# Design review: a helical minibinder against CspD

The target was the cold shock-like protein CspD, and the binder was a minibinder of 94 residues. All structures and binding effects described here were predicted by computation, and none was measured in a laboratory.

Target sequence: MLSGKVKWFNNAKGYGFIVADGRDEDLFAHYSAIQMDGYKTLKAGQPVSFDILQGPKGLHAVNIRAATATTPSATTPTTQPERSPAEA

Starting design: PSILEIMKRLLRRVLRIFRENEDEKKARREARKLYREMLRYAEKAAKLSRKERSDIMGDLIEIAYKEASEKAWKSLLKLMRRMAKILGLYAPSQ

In silico complex, binder last:
Amino acid sequence: MLSGKVKWFNNAKGYGFIVADGRDEDLFAHYSAIQMDGYKTLKAGQPVSFDILQGPKGLHAVNIRAATATTPSATTPTTQPERSPAEA
Amino acid sequence: PSILEIMKRLLRRVLRIFRENEDEKKARREARKLYREMLRYAEKAAKLSRKERSDIMGDLIEIAYKEASEKAWKSLLKLMRRMAKILGLYAPSQ
């Protein structure tokens, strides 16, 4: 399971590229690899979670789904009064 | 013929080269001129609307994904990424 973001995606054709966090190499993404109800469109810059599959055509992103902006212990309580980029 | 139709023709010629050549290196050498032409047409297409540029890339990727052999796909994927940069389709760095 990797996280990353969409570099570019054409929703009408169902193809695009994703880059994993911490990597500089783009991965091919296909619409049929999107595994979720309601989020079958992707936008440039959108955070996503996905797996990498070694297929007959090489590595590509599969099981693509929208990622929430979370850390392992991010904001369990909902009573945060301020916005802080470093707050956990 | 439109820029898209020209680029589709070039792509299908590349696919034919890879289909006819078992040696990936030889196929890439023979396809090199066609790749340069595709990049030139991507530069021409960069003046089109964002929707048109995105649709051109989507159509080309669809053909390559469905029809390319494993060797052709690996080579075409690099070309497609370069064309997407030329077309300005990638998300802004900001």

The starting design laid helices 3 and 4 across an aromatic patch on the target's strands, made of Trp8, Tyr15, Phe17 and Phe28. Binder Met57, Ile61, Tyr65, Trp73 and Leu77 covered much of it. At the rim, binder Asp59 formed a salt bridge with target Lys13, and the binder's C-terminal loop ran alongside target Lys7. Each design was built on the best one so far, the incumbent, and compared with it.

## The aromatic patch and its rim

The first design carried M57E/I61W, both in helix 3. Binder Met57 had rested on target Trp8, while Ile61 touched all four aromatics of the patch. Predicted affinity turned out far lower, and no reliable bound arrangement emerged. A charge beside a ring face and a bulky indole in the centre were both plausible causes.

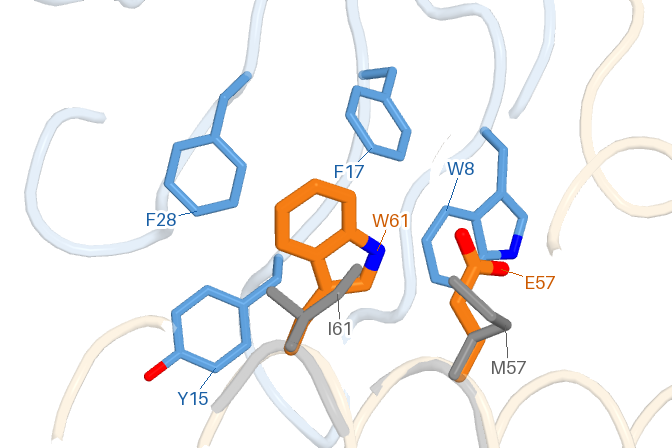
I61W/M57E overlaid on the earlier pose near target Trp8, Tyr15, Phe17 and Phe28, with old side chains gray, new ones orange and target residues blue. Here and below, any dashes link polar atoms that lie close in one sampled model; the text goes by what most predictions agree on, which may be fewer bonds.

Next came S54N/A84L. Ser54 in helix 3 had hydrogen-bonded to target Trp8 and Asn10, whereas Ala84 in helix 4 made no lasting contact. The pair helped predicted binding, and this design became the incumbent. Asn54 kept the bond to target Trp8 and the backbone bond to Asn10, while Leu84 reached target Trp8 and Phe17. Extra nonpolar cover on those rings was a likely benefit, though this design could not separate the two substitutions.

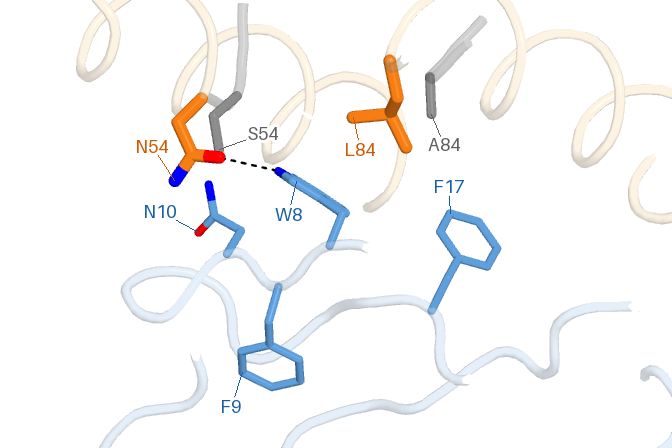
S54N/A84L with target Trp8, Asn10 and Phe17.

I61W/L84E/A91I altered two residues lying on the patch, plus loop residue Ala91, whose backbone bonded to target Lys7. With these substitutions, the binder was expected to bind far more loosely. No dependable complex was available to inspect, but crowding at position 61 or a buried carboxylate at 84 could have been responsible.

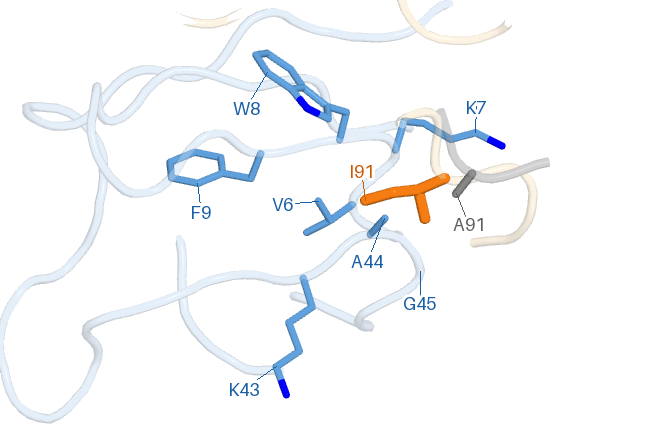
A91I overlaid on the earlier pose near target Lys7, Trp8 and Ala44.

In A64D/E70D/L84Y, binder Ala64 and Glu70 had only grazed the target loop around Lys57, while Leu84 lay against target Trp8 and Phe17. Relative to the incumbent, computed affinity decreased sharply, and the binder's placement became uncertain. Tyrosine may have been too large for the leucine's space, although either aspartate could also have contributed.

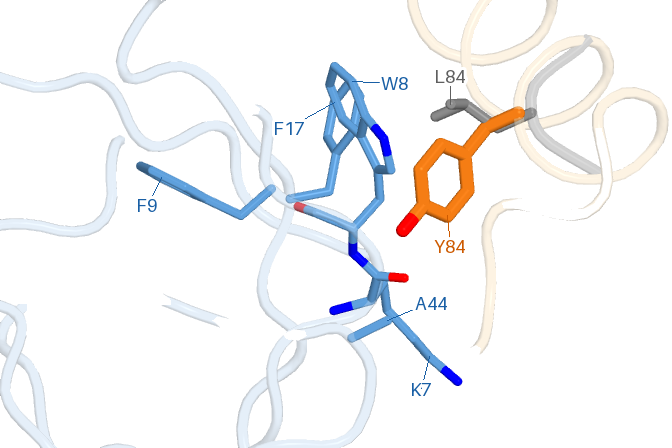
L84Y overlaid on the earlier pose near target Trp8 and Phe17.

D59L/E62M/L89I replaced two helix 3 acids that formed salt bridges with target Lys13, along with a loop leucine touching target Trp8. Modelled affinity came out far lower, with no convincing docked structure. Neither leucine nor methionine can pair with a lysine's charge, so lost electrostatic attraction was one reasonable explanation.

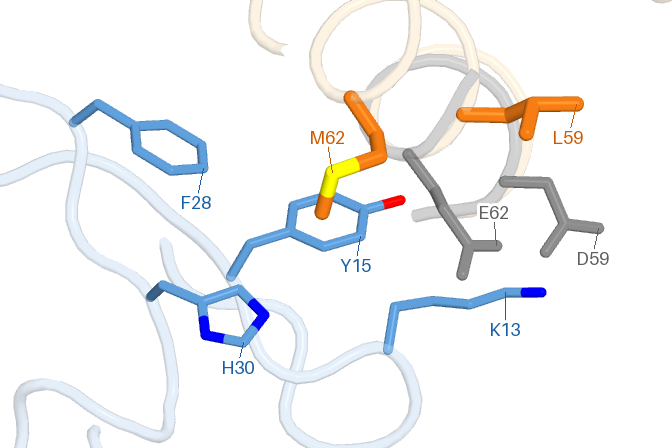
E62M/D59L with target Lys13 and Tyr15.

I61V removed one methyl group from the binder residue that spanned target Trp8, Tyr15, Phe17 and Phe28. When evaluated, it helped predicted binding and was carried forward. Val61 gave up target Phe28 but held the other three rings. Binder Met80 now met target Phe17, and binder Arg81 gained a salt bridge and a hydrogen bond to target Asp24. The smaller side chain probably let helix 4 settle closer.

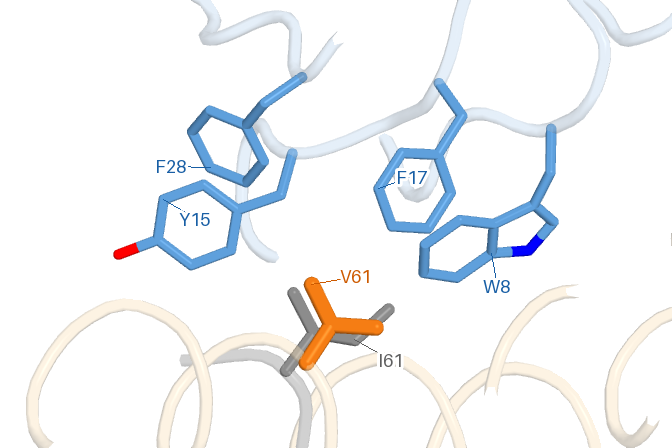
I61V with target Trp8, Tyr15, Phe17 and Phe28.

## Helices 3 and 4 and the C-terminal loop

S75D changed a helix 4 serine that had no stable contact with the target. With aspartate in place, the binder was predicted to hold the target far more loosely. Asp75 made no lasting contact either, yet the binder shifted, and its Asn54 and Met57 both lost target Trp8. The contacts did not explain why this substitution moved the binder.

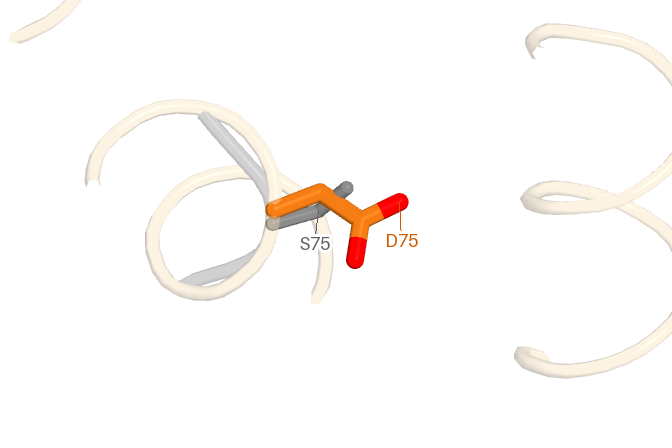
S75D with the old binder overlaid on the new pose and no target residue near enough to draw.

K66W/W73E added a tryptophan to helix 3 and removed one from helix 4. Binder Lys66 had just brushed target Lys57, whereas Trp73 lay against target Phe17, Phe28 and Lys57. Predicted affinity fell far below the incumbent's, and the complex could not be modelled reliably. Trading a broad ring for a carboxylate seemed the likelier cause, but it was not tested alone.

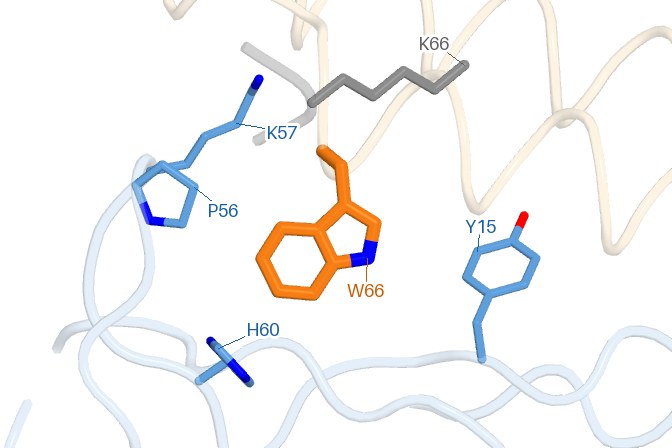
K66W with target Tyr15, Pro56, Lys57 and His60.

E62R/L77M/L84F involved both helices. Binder Glu62 had paired with target Lys13, Leu77 had touched target Phe17, and Leu84 had covered target Trp8 and Phe17. Computed affinity turned out far lower, without a trustworthy pose. Arginine may have repelled the target lysine, and the other two side chains may have fitted poorly over the rings.

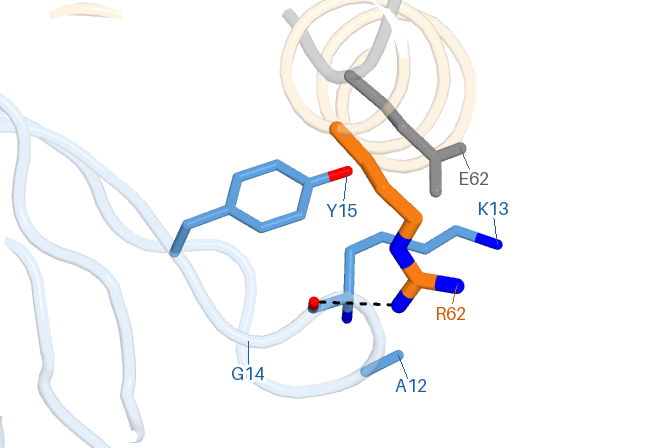
E62R with target Lys13 and Tyr15.

E62D/P92N shortened the acid facing target Lys13 and Tyr15 and replaced a loop proline whose backbone bonded to target Lys7. This pair hurt predicted binding. Asp62 kept the salt bridge and added a hydrogen bond to target Tyr15, and Asn92 kept the backbone bond. However, binder Val61 lost target Phe17, and binder Arg81 lost its bond to the backbone of target Asp24. The shorter acid or a more flexible loop may have disturbed the seating.

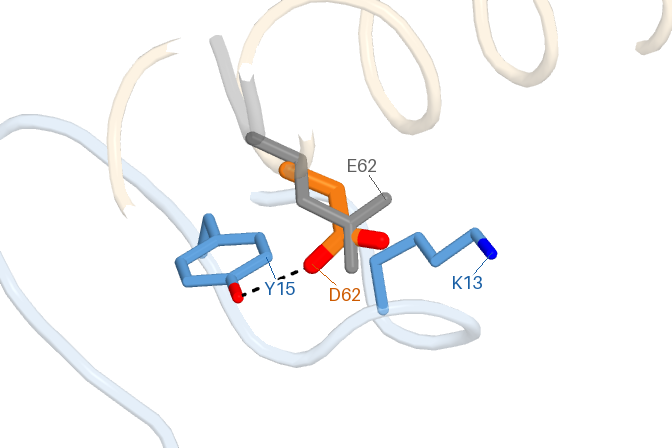
E62D with target Lys13 and Tyr15.

L89S changed a loop residue in only light contact with target Lys7, Trp8 and Ala44. Once it carried serine, the binder was expected to bind far more loosely. Ser89 made no lasting contact, and neighbouring Tyr90 lost its hold on target Lys7 and Asp26. This suggested that the leucine positioned the loop, a role its sparse target contacts understated.

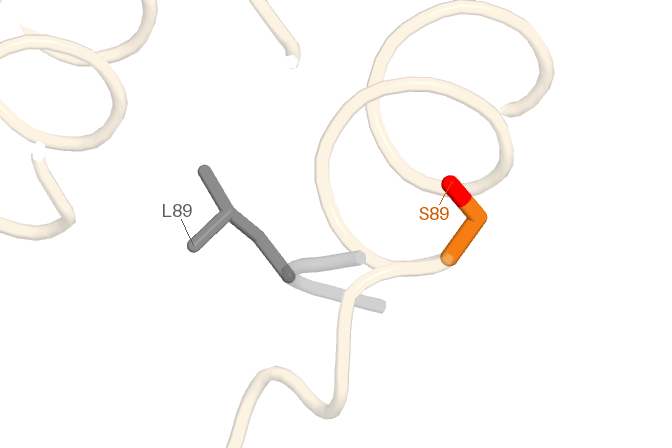
L89S with the old binder overlaid on the new pose and no target residue within drawing range.

In D59E/V61A/R82S, binder Asp59 had paired with target Lys13, Val61 had touched three of the target's rings, and Arg82 had no regular partner on the target. Against the incumbent, modelled affinity decreased. Glu59 preserved the salt bridge, but Ala61 no longer reached target Phe17, and binder Arg81 lost its salt bridge to target Asp24. Alanine was possibly too small for the centre, though its effect was not isolated.

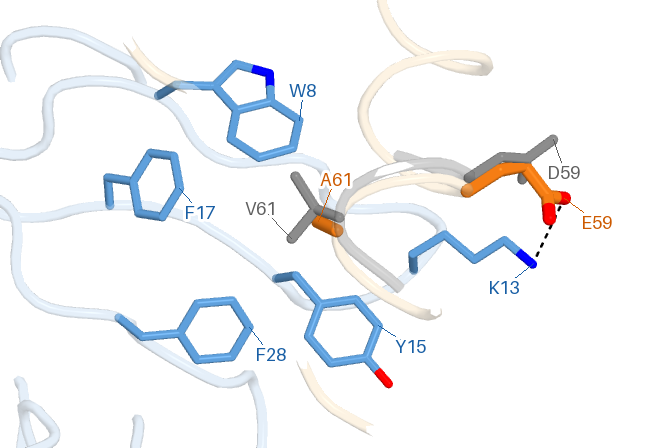
V61A/D59E with target Trp8, Lys13, Tyr15 and Phe17.

V14A/E70P/L77V combined a helix 1 position away from the interface with two in helix 4, where Glu70 had leaned on target Lys57 and Leu77 on target Phe17. Predicted affinity turned out higher, and all three substitutions entered the incumbent. Val77 touched target Asp26 as well as Phe17, Pro70 skimmed target Pro56 and Lys57, and binder Tyr65 gained target Tyr15. Ala14 stayed out of contact. A closer fit from valine or a proline steadying the start of the helix could each have helped.

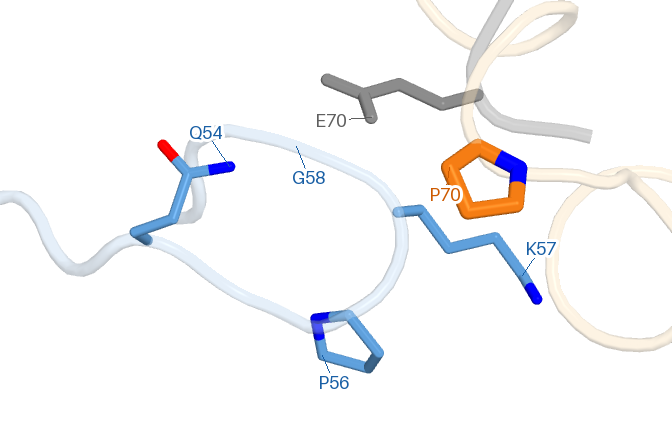
E70P with target Pro56 and Lys57.

## Around target Trp8 and the flanking loops

N54L replaced the binder asparagine that hydrogen-bonded to target Trp8 and, through its backbone, to target Asn10. On evaluation, it hurt predicted binding badly. Leu54 retained only the backbone bond. Since leucine is similar in size but has no polar group, the missing hydrogen bond to the tryptophan was the probable cost.

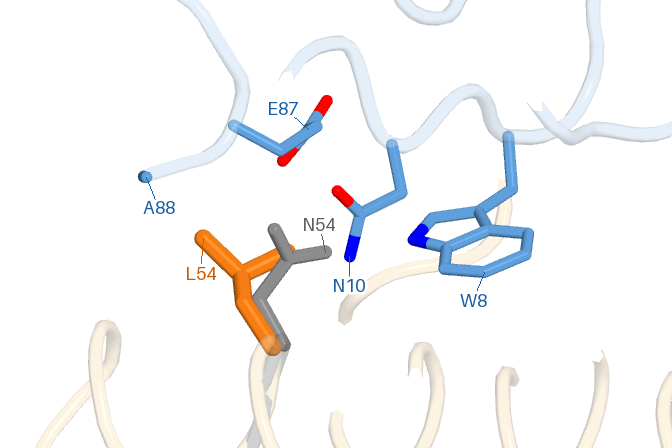
N54L with target Trp8 and Asn10.

Y65F/K66F/A91K took the hydroxyl from Tyr65, which lay on target Tyr15 and Phe28. It also replaced binder Lys66, at the fringe of the interface, and Ala91, which sat against target Lys7 and Ala44. The resulting binder was predicted to bind far more loosely and could not be placed with confidence. A new lysine beside target Lys7 may have been repelled, but the cause remained unresolved.

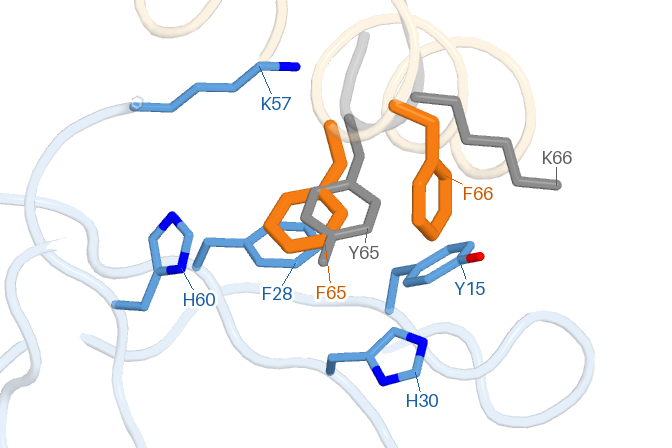
Y65F/K66F with target Tyr15, Phe28 and Lys57.

E62R/R81Y altered charges on both helices. Binder Glu62 had paired with target Lys13, and binder Arg81 with target Asp24 and Asp26. With the incumbent as reference, computed affinity dropped steeply, leaving no credible pose. Both substitutions removed complementary charges, so either could have undermined the interface.

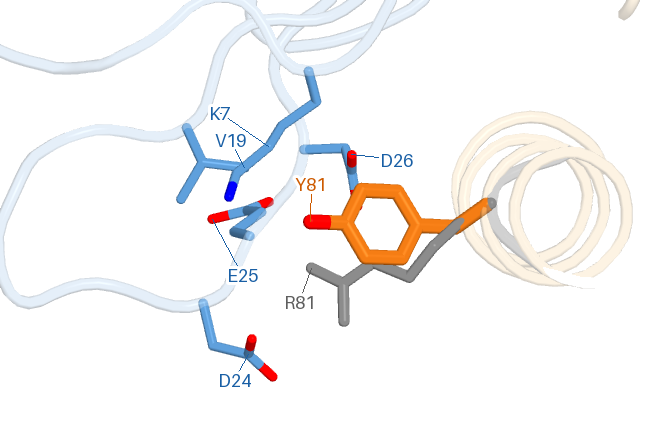
R81Y overlaid on the earlier pose near target Asp24, Glu25 and Asp26.

M57R/A68E/A91L replaced the methionine on target Trp8 and two loop alanines, whose backbones bonded to target Lys57 and Lys7 respectively. Modelled affinity proved far lower, and the bound geometry was uncertain. A charge against the tryptophan was a plausible problem, as was added bulk where the binder's backbone approached the target.

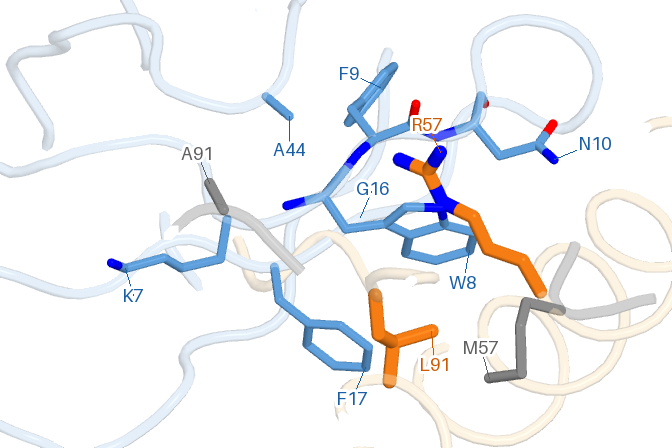
A91L/M57R overlaid on the earlier pose near target Lys7, Trp8 and Ala44.

L84A restored the original alanine in place of the leucine covering target Trp8 and Phe17. Tested alone, it greatly hurt predicted binding. Ala84 reached neither ring, and although binder Leu89 and Tyr90 picked up target Trp8, binder Pro92 lost its bond to target Lys7. This reversal isolated the value of Leu84, which most likely came from burying the two aromatics.

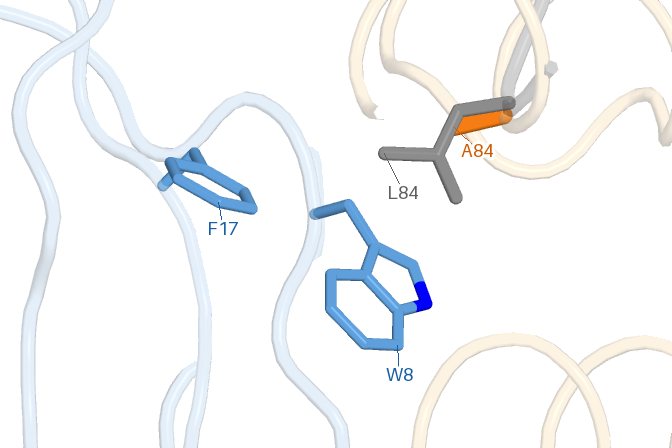
L84A with target Trp8 and Phe17.

## The whole interface

The best design carried V14A/S54N/I61V/E70P/L77V/A84L. It was predicted to bind far better than the starting design, and its interface was modelled with confidence.

Final design: PSILEIMKRLLRRALRIFRENEDEKKARREARKLYREMLRYAEKAAKLSRKERNDIMGDLVEIAYKEASPKAWKSLVKLMRRMLKILGLYAPSQ

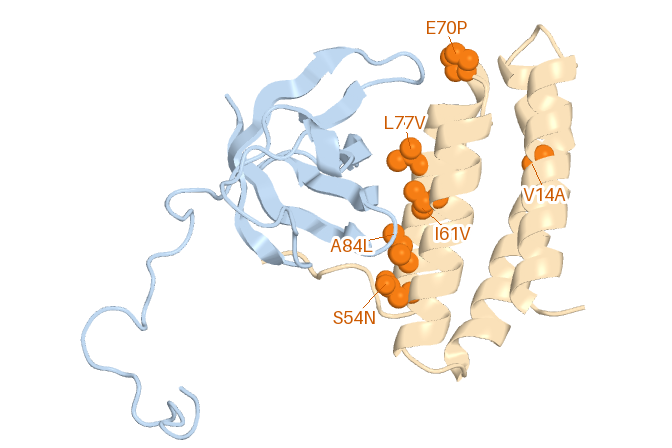
The final complex, with the target pale blue, the binder pale orange and side chains that differ from the start as orange spheres.

The predictions favored moderately sized nonpolar side chains over the target's aromatic patch. Single substitutions supported valine over isoleucine at binder position 61 and leucine over alanine at 84. Binder Met57, Tyr65, Trp73, Val77 and Met80 completed the cover, although their individual contributions were not separated.

Around the patch, the favored designs offered matched polar partners: binder Asn54 for a hydrogen bond to target Trp8, binder Asp59 and Glu62 for target Lys13, and binder Arg81 for target Asp24 and Asp26. They also kept backbone bonds from binder Ala68 to target Lys57 and from binder Ala91 and Pro92 to target Lys7, with binder Leu89 apparently holding its neighbour Tyr90 against target Asp26.

The clearest things to avoid in the binder were leucine at 54, aspartate at 75, alanine at 84 and serine at 89, each of which alone sharply lowered predicted binding. The predictions also disfavored aromatics at 61 or 84, charges at 57, 73 or 84, larger residues at 91 and removal of the rim's salt bridges. Those warnings were less certain, because each came from designs with several substitutions.